Binding a helical surface that mixes oily side chains with polar and charged ones poses a chemical problem: a binder must cover the nonpolar groups while leaving the polar ones a partner or access to water. The surface here belongs to a PIH1 N-terminal domain-containing protein from the sponge Amphimedon queenslandica, and the binder is a 64-residue miniprotein with three helices.

Target sequence: MASNNDPGILKAAEQIWGMLDAMAAKDPQEYKKFVEKQMEEGKEYLASPVFAFCLKCPKTRHKGKECTLYINVCSWNRVPYPPTDNDPIPVKGGTLRHHLNDKRKRTQNSELLYELAFNPRVTKECSKDLLMFEMLKNLSLDFTEDTLSVHTNREAVTKS

Starting binder: MSADDAVRWLRRALASLIRQYSKTNSEDRAREAAREVRALLASLDDEGRAELGRAFFRRLEERS

All structures and outcomes here are computed, and none has been confirmed by experiment. Mutations are always in the binder, and each variant is compared with the parent, the best design up to that point.

Problem: How does L14R, in the binder's first helix, affect predicted binding?

Solution: It is reduced. Binder L14 rests against target I16, and with arginine the complex cannot be modelled with confidence. A charged group is probably a poor substitute at this hydrocarbon contact.

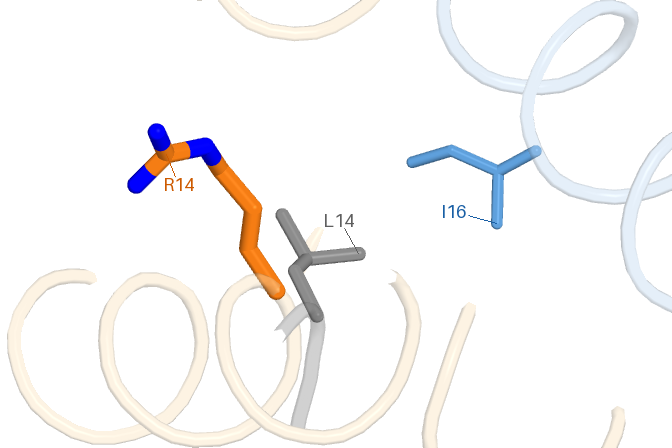
L14R beside target I16, with the old side chain in gray, the new one in orange and target residues in blue. The close-ups each come from a single predicted structure, whose polar contacts are dashed; only those that persist from model to model count as bonds in the text.

Problem: What follows from Q20R, further along the same helix?

Solution: Q20R is predicted to be tolerated, and the parent stays. Glutamine lies against target M23. Arginine instead meets target F34 and forms a salt bridge with E30, but also approaches the positive K37, while binder T24 loses target K26. The gains and costs may cancel.

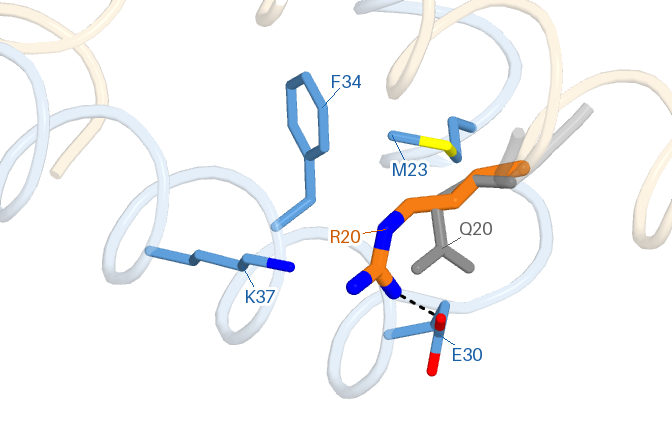
Q20R with target M23, E30, F34 and K37.

Problem: How does a variant with A13K in helix 1 and F56G in helix 3 compare?

Solution: It ranks far worse, and its placement is uncertain. In the parent, A13 touches target Q38 and F56 covers target I16, W17 and L20. Lysine adds length and charge, while glycine removes the ring and tends to destabilize helices. Either could be responsible.

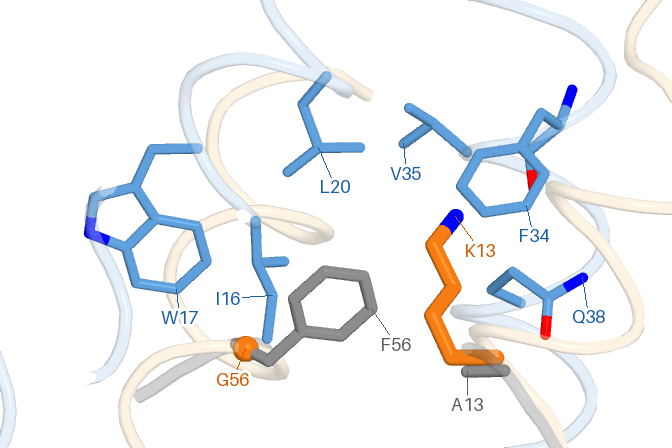
A13K and F56G laid onto the parent's pose, with target I16, W17, L20, F34, V35 and Q38.

Problem: What happens when E36D shortens an acidic side chain in helix 2?

Solution: Predicted binding is essentially unchanged, so E36 remains. Both acids lie against target Q15 and hydrogen-bond to it, suggesting that either length can reach this partner.

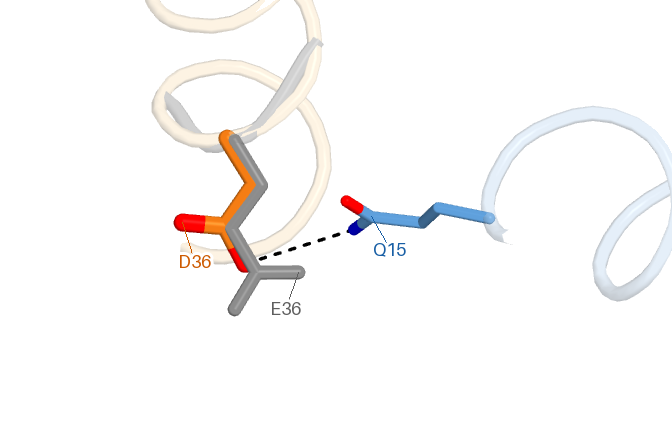
E36D at target Q15, with the parent laid onto the variant's pose.

Problem: Where does L17F, in helix 1, rank?

Solution: It ranks worse. Binder L17 sits among target M19, L20 and F34, and the phenylalanine variant has no reliable modelled arrangement. Both residues are hydrophobic, so the size or flat shape of the ring is the likelier difficulty.

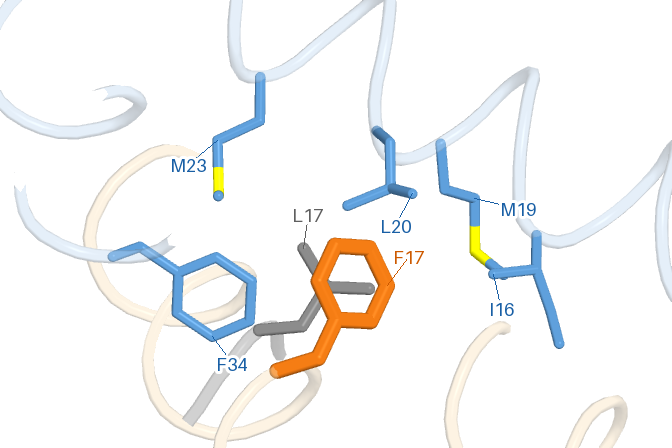
L17F with target I16, M19, L20, M23 and F34.

Problem: What is expected of L17Y together with S64I at the binder's C terminus?

Solution: The pair is predicted to be severely damaging and leaves the binder's position in doubt. Tyrosine puts a ring and a hydroxyl where leucine meets target M19, L20 and F34, whereas S64 only grazes target V35 and M39. The L17F result casts suspicion on the tyrosine, although S64I is never tested alone.

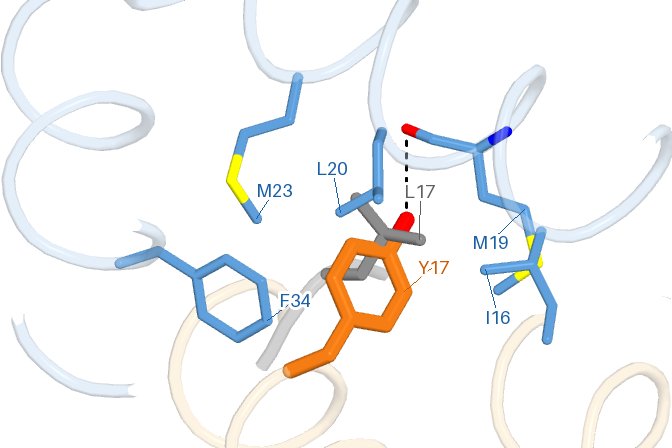
L17Y with target I16, M19, L20, M23 and F34.

Problem: How do A13P in helix 1 and L60F in helix 3 fare together?

Solution: Predicted binding is reduced, and no dependable complex emerges. Proline could distort the helix where A13 meets target Q38. Phenylalanine could crowd the space that L60 fills among target L20, V35 and M39. The two effects cannot be separated.

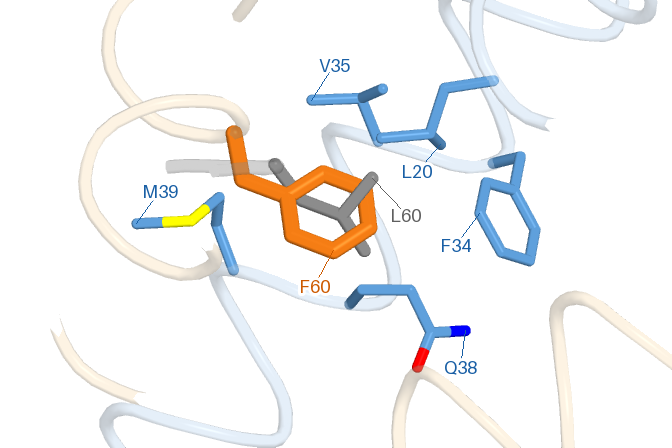
L60F with target L20, F34, V35, Q38 and M39.

Problem: What is the effect of A33E and L40A, both in helix 2?

Solution: This variant ranks better and becomes the parent. Binder E33 keeps alanine's contact with target M19 and adds a hydrogen bond to Q15, while binder A40 still touches target A12. Elsewhere, binder L44 reaches target G8 and binder L52 reaches target I9 and A12, though binder D5 loses its salt bridge to target R78. The new hydrogen bond may help, as may closer seating allowed by the small alanine, but neither mutation is isolated.

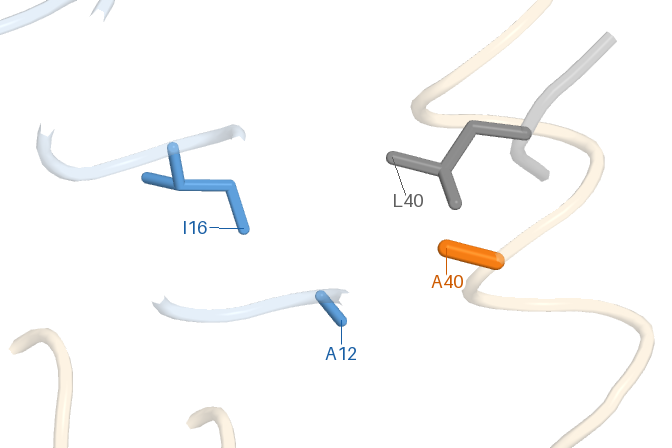
L40A with target A12 and I16.

Problem: What does I18W, in helix 1, do to the ranking?

Solution: The variant ranks worse. Isoleucine only brushes target M19, whereas tryptophan presses against it, and binder R12 and V37 gain contacts with target Y45 and I16, respectively. These additions do not explain the decline, but they show that more contact need not mean a better design.

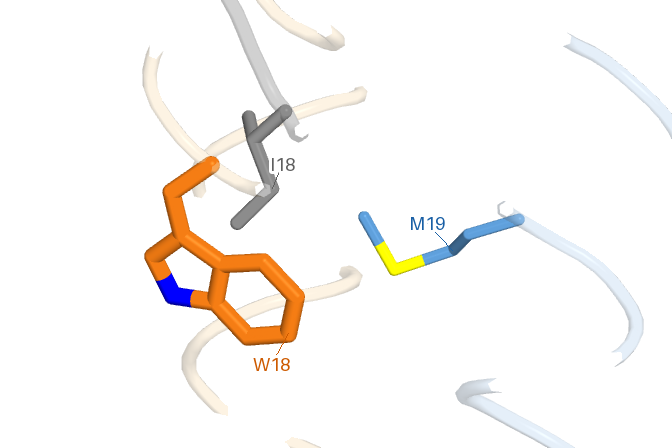
I18W beside target M19.

Problem: How does helix 3 respond to F56W with F57K?

Solution: Predicted binding is greatly reduced, and the binder cannot be placed with assurance. In the parent, F56 covers target I16, W17 and L20, and F57 lies along target M39, G42, K43 and L46. Tryptophan may be too large for the first patch, and lysine may bring unwelcome charge to the second, near target K43. Their separate costs are unknown.

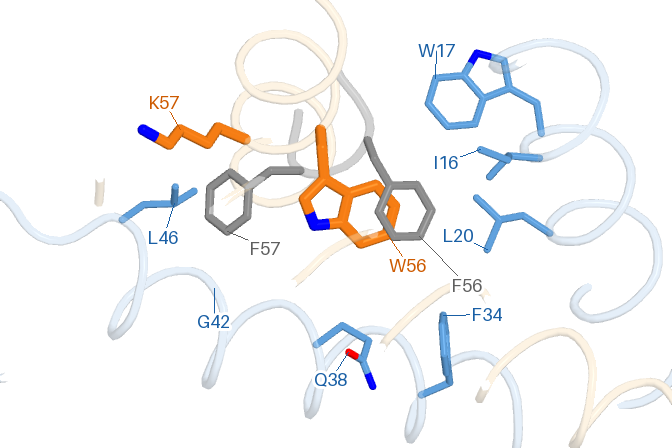
F56W and F57K laid onto the parent's pose, with target I16, W17, L20, F34, Q38, G42 and L46.

Problem: What comes of V37L, in helix 2?

Solution: V37L is predicted to be advantageous and is carried forward. Valine hardly reaches target Q15 and M19, while leucine settles against Q15 and I16. Binder E33 gains a hydrogen bond involving backbone with target Q15, although binder A40 leaves target A12. Leucine's extra carbon plausibly fills a small gap, and leucine also suits helices better than valine does.

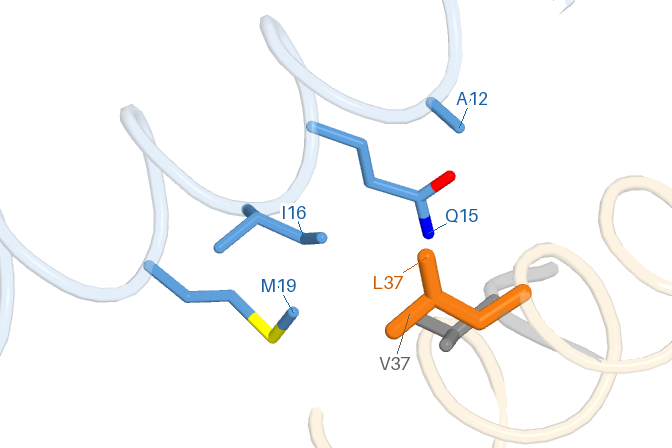
V37L with target A12, Q15, I16 and M19.

Problem: How does S16Y, in helix 1, compare with the parent?

Solution: It ranks worse. Serine makes only glancing contact with target F34 and Q38, whereas tyrosine lies on F34 and K37. Binder F56 also gains target F34, but binder Q20 loses it, and binder N25 loses its hydrogen bond to the backbone of target A22. The ring may make room for itself at its neighbours' expense.

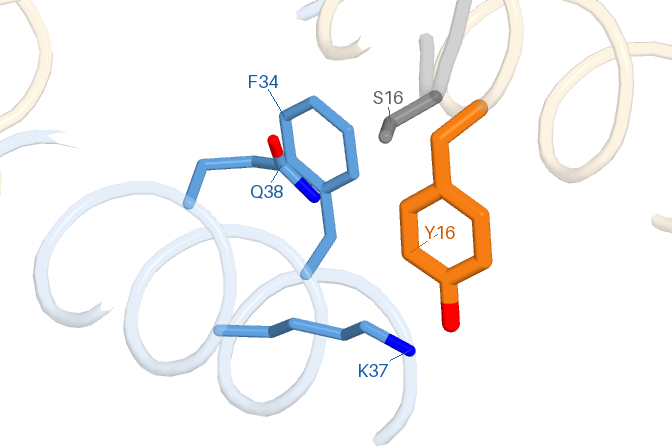
S16Y with target F34, K37 and Q38.

Problem: What is the predicted effect of L37F, back in helix 2?

Solution: It is strongly damaging. Phenylalanine keeps leucine's contacts with target Q15 and I16 and adds A12, while binder R12 and T24 pick up target Y45 and K26. However, the backbone-mediated hydrogen bonds from binder E33 to target Q15 and from binder N25 to target A22 disappear. The ring probably overfills a space that valine underfills.

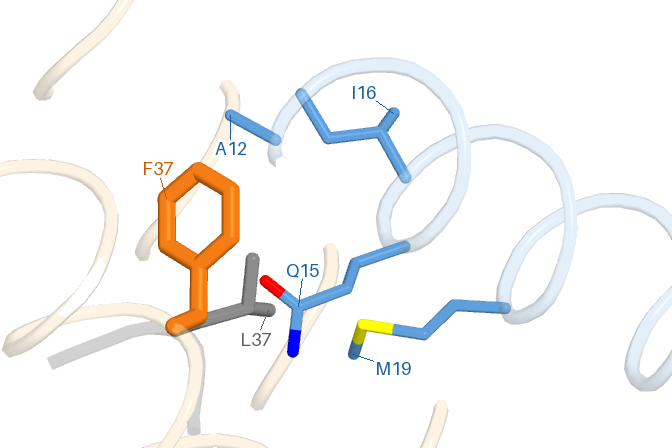
L37F with target A12, Q15, I16 and M19.

Problem: How does D5E, near the start of helix 1, fare?

Solution: It is predicted to be tolerated, with no gain to carry forward. In the current parent, D5 touches target L46 and again forms a salt bridge with R78. Glutamate merely skims target L46, W76 and R78, so this peripheral bridge seems to contribute little.

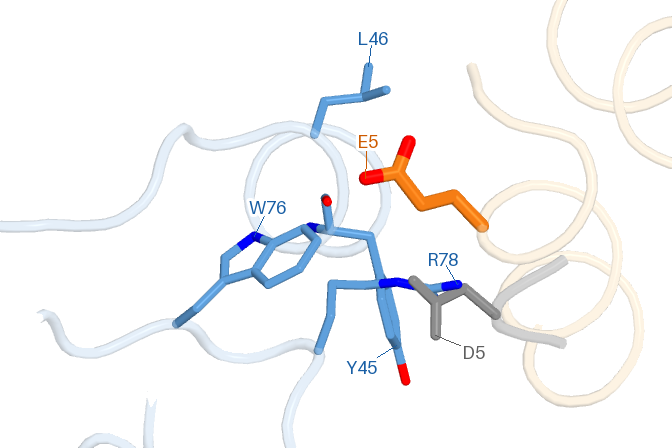
D5E with target Y45, L46, W76 and R78.

Problem: What happens with L52M and F56M, both in helix 3?

Solution: Predicted binding is reduced. Binder position 52 keeps target A12, A13 and I16 but loses I9, and position 56 keeps target I16 and W17 but loses L20. Binder R12 and S16 gain hydrogen bonds to target Y45 and Q38, while binder Q20 and N25 lose target F34 and A22. Slender, flexible methionines seem to cover this surface less fully, though neither mutation can be blamed alone.

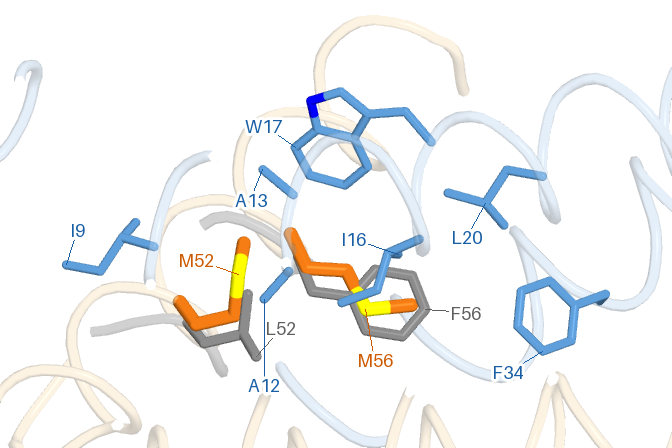
L52M and F56M with target I9, A12, A13, I16, W17, L20 and F34.

Problem: Where does I18M, in helix 1, rank?

Solution: It ranks worse. Isoleucine now packs against target M19, and methionine does too. Binder S16, T24 and L37 gain hydrogen bonds, but binder Y21 loses target M23 and binder N25 loses its bond to target A22. The contacts give no clear cause, though both replacements tried here suggest a preference for isoleucine's compact, branched shape.

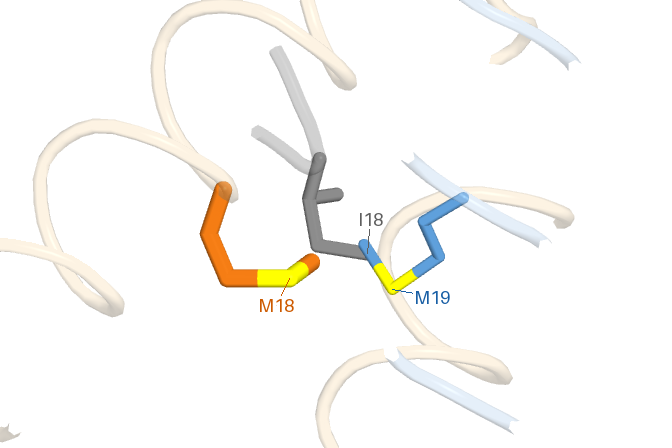
I18M beside target M19.

Problem: What follows when Y21F removes a hydroxyl from helix 1?

Solution: Predicted binding is about the same, and Y21 is kept. Either ring rests on target M19 and M23, and binder L17 gains target I16 in the variant. The hydroxyl appears dispensable against these nonpolar methionines.

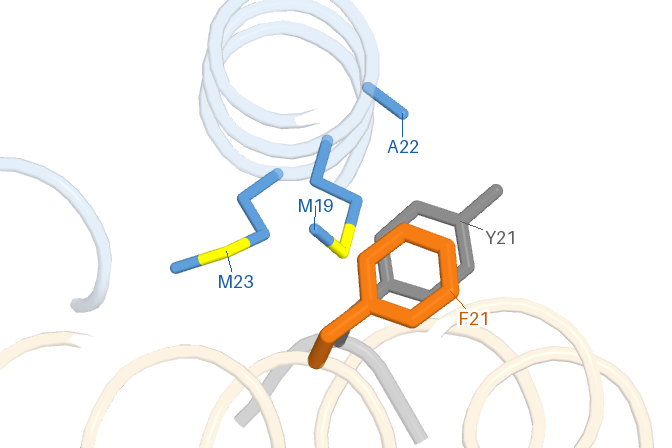
Y21F with target M19, A22 and M23.

Problem: What does M1Q do at the binder's N terminus?

Solution: Predicted binding is improved, and this variant becomes the parent. Methionine lies against target L46, whereas glutamine only grazes target S48 and P49. Meanwhile, binder W9 gains packing with target Q38 and E41, and binder S64 with target M39. Glutamine's own contacts do not explain the gain, which may come from a small shift in how the binder sits.

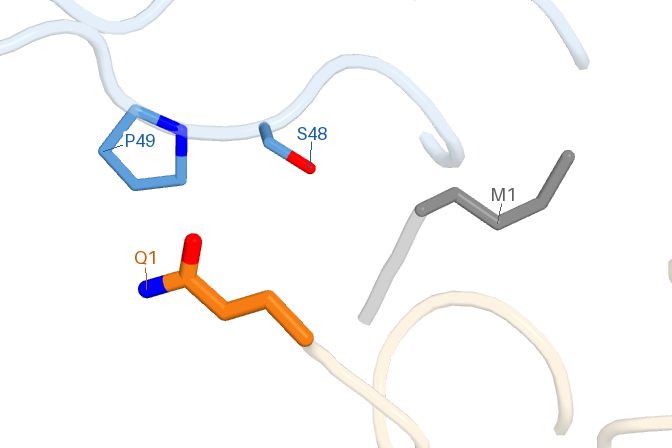
M1Q with target S48 and P49, the parent laid onto the variant's pose.

Problem: How does A6V in helix 1 combine with R63D in helix 3?

Solution: The variant ranks level with the parent, which is retained. Valine packs against target L46, which alanine scarcely reaches. Binder position 63 trades a salt bridge with target D21 for packing and a hydrogen bond with Y31. Binder W9 and R59 gain contacts, while binder D5, R8 and E33 lose some. The mutations may offset each other, or each may matter little.

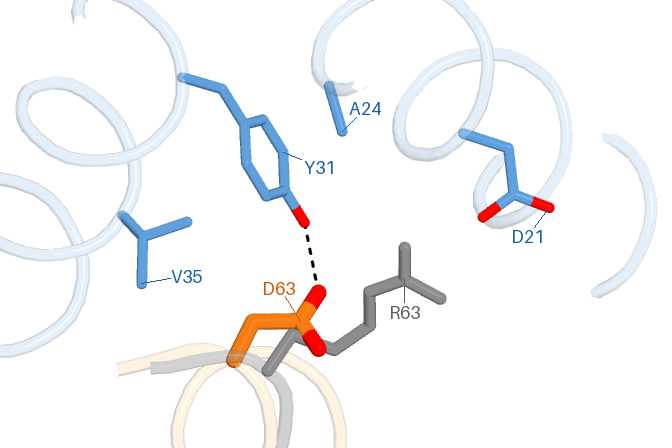
R63D with target D21, A24, Y31 and V35.

The best design overall carries M1Q, A33E, V37L and L40A. It ranks far better than the starting binder, and its interface is modelled with confidence.

Final binder: QSADDAVRWLRRALASLIRQYSKTNSEDRAREEARELRAALASLDDEGRAELGRAFFRRLEERS

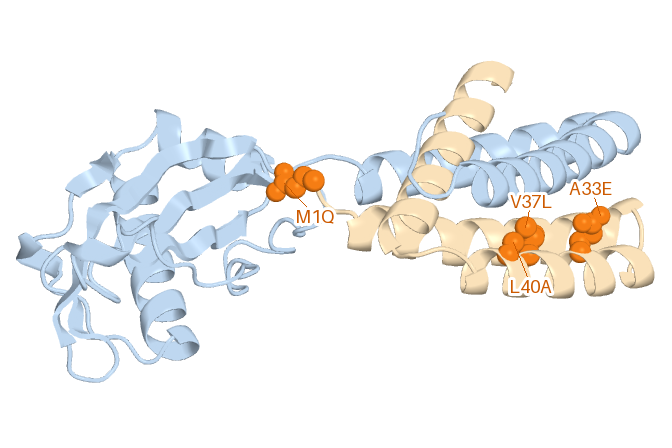
The final complex, with the target in pale blue, the binder in pale orange and side chains that differ from the start as orange spheres.

The predictions favor a closely fitted hydrophobic centre. Binder L14, L17, I18 and L37 supply branched aliphatic side chains for the surface formed by target I16, M19, L20 and F34, and an aromatic ring at binder position 21 covers target M19 and M23. In helix 3, binder L52, F56, F57 and L60 extend the coverage across target I9, W17, V35, M39 and L46. These four are worth keeping, although they are only tested in paired mutations.

Around this centre, the favored design places binder E33 against target Q15, together with a small alanine at binder position 40, and has glutamine at position 1. Binder W9 lies along target Q38 to Y45. The salt bridges from binder D5 to target R78 and from binder R63 to target D21 appear negotiable, and binder positions 20 and 36 accept the polar alternatives tried.

The predictions argue against positive charge at binder position 14, methionine at 18, and aromatic rings at 16, 17, 18 or 37. This target appears to want side chains that fill the available space without displacing their neighbours.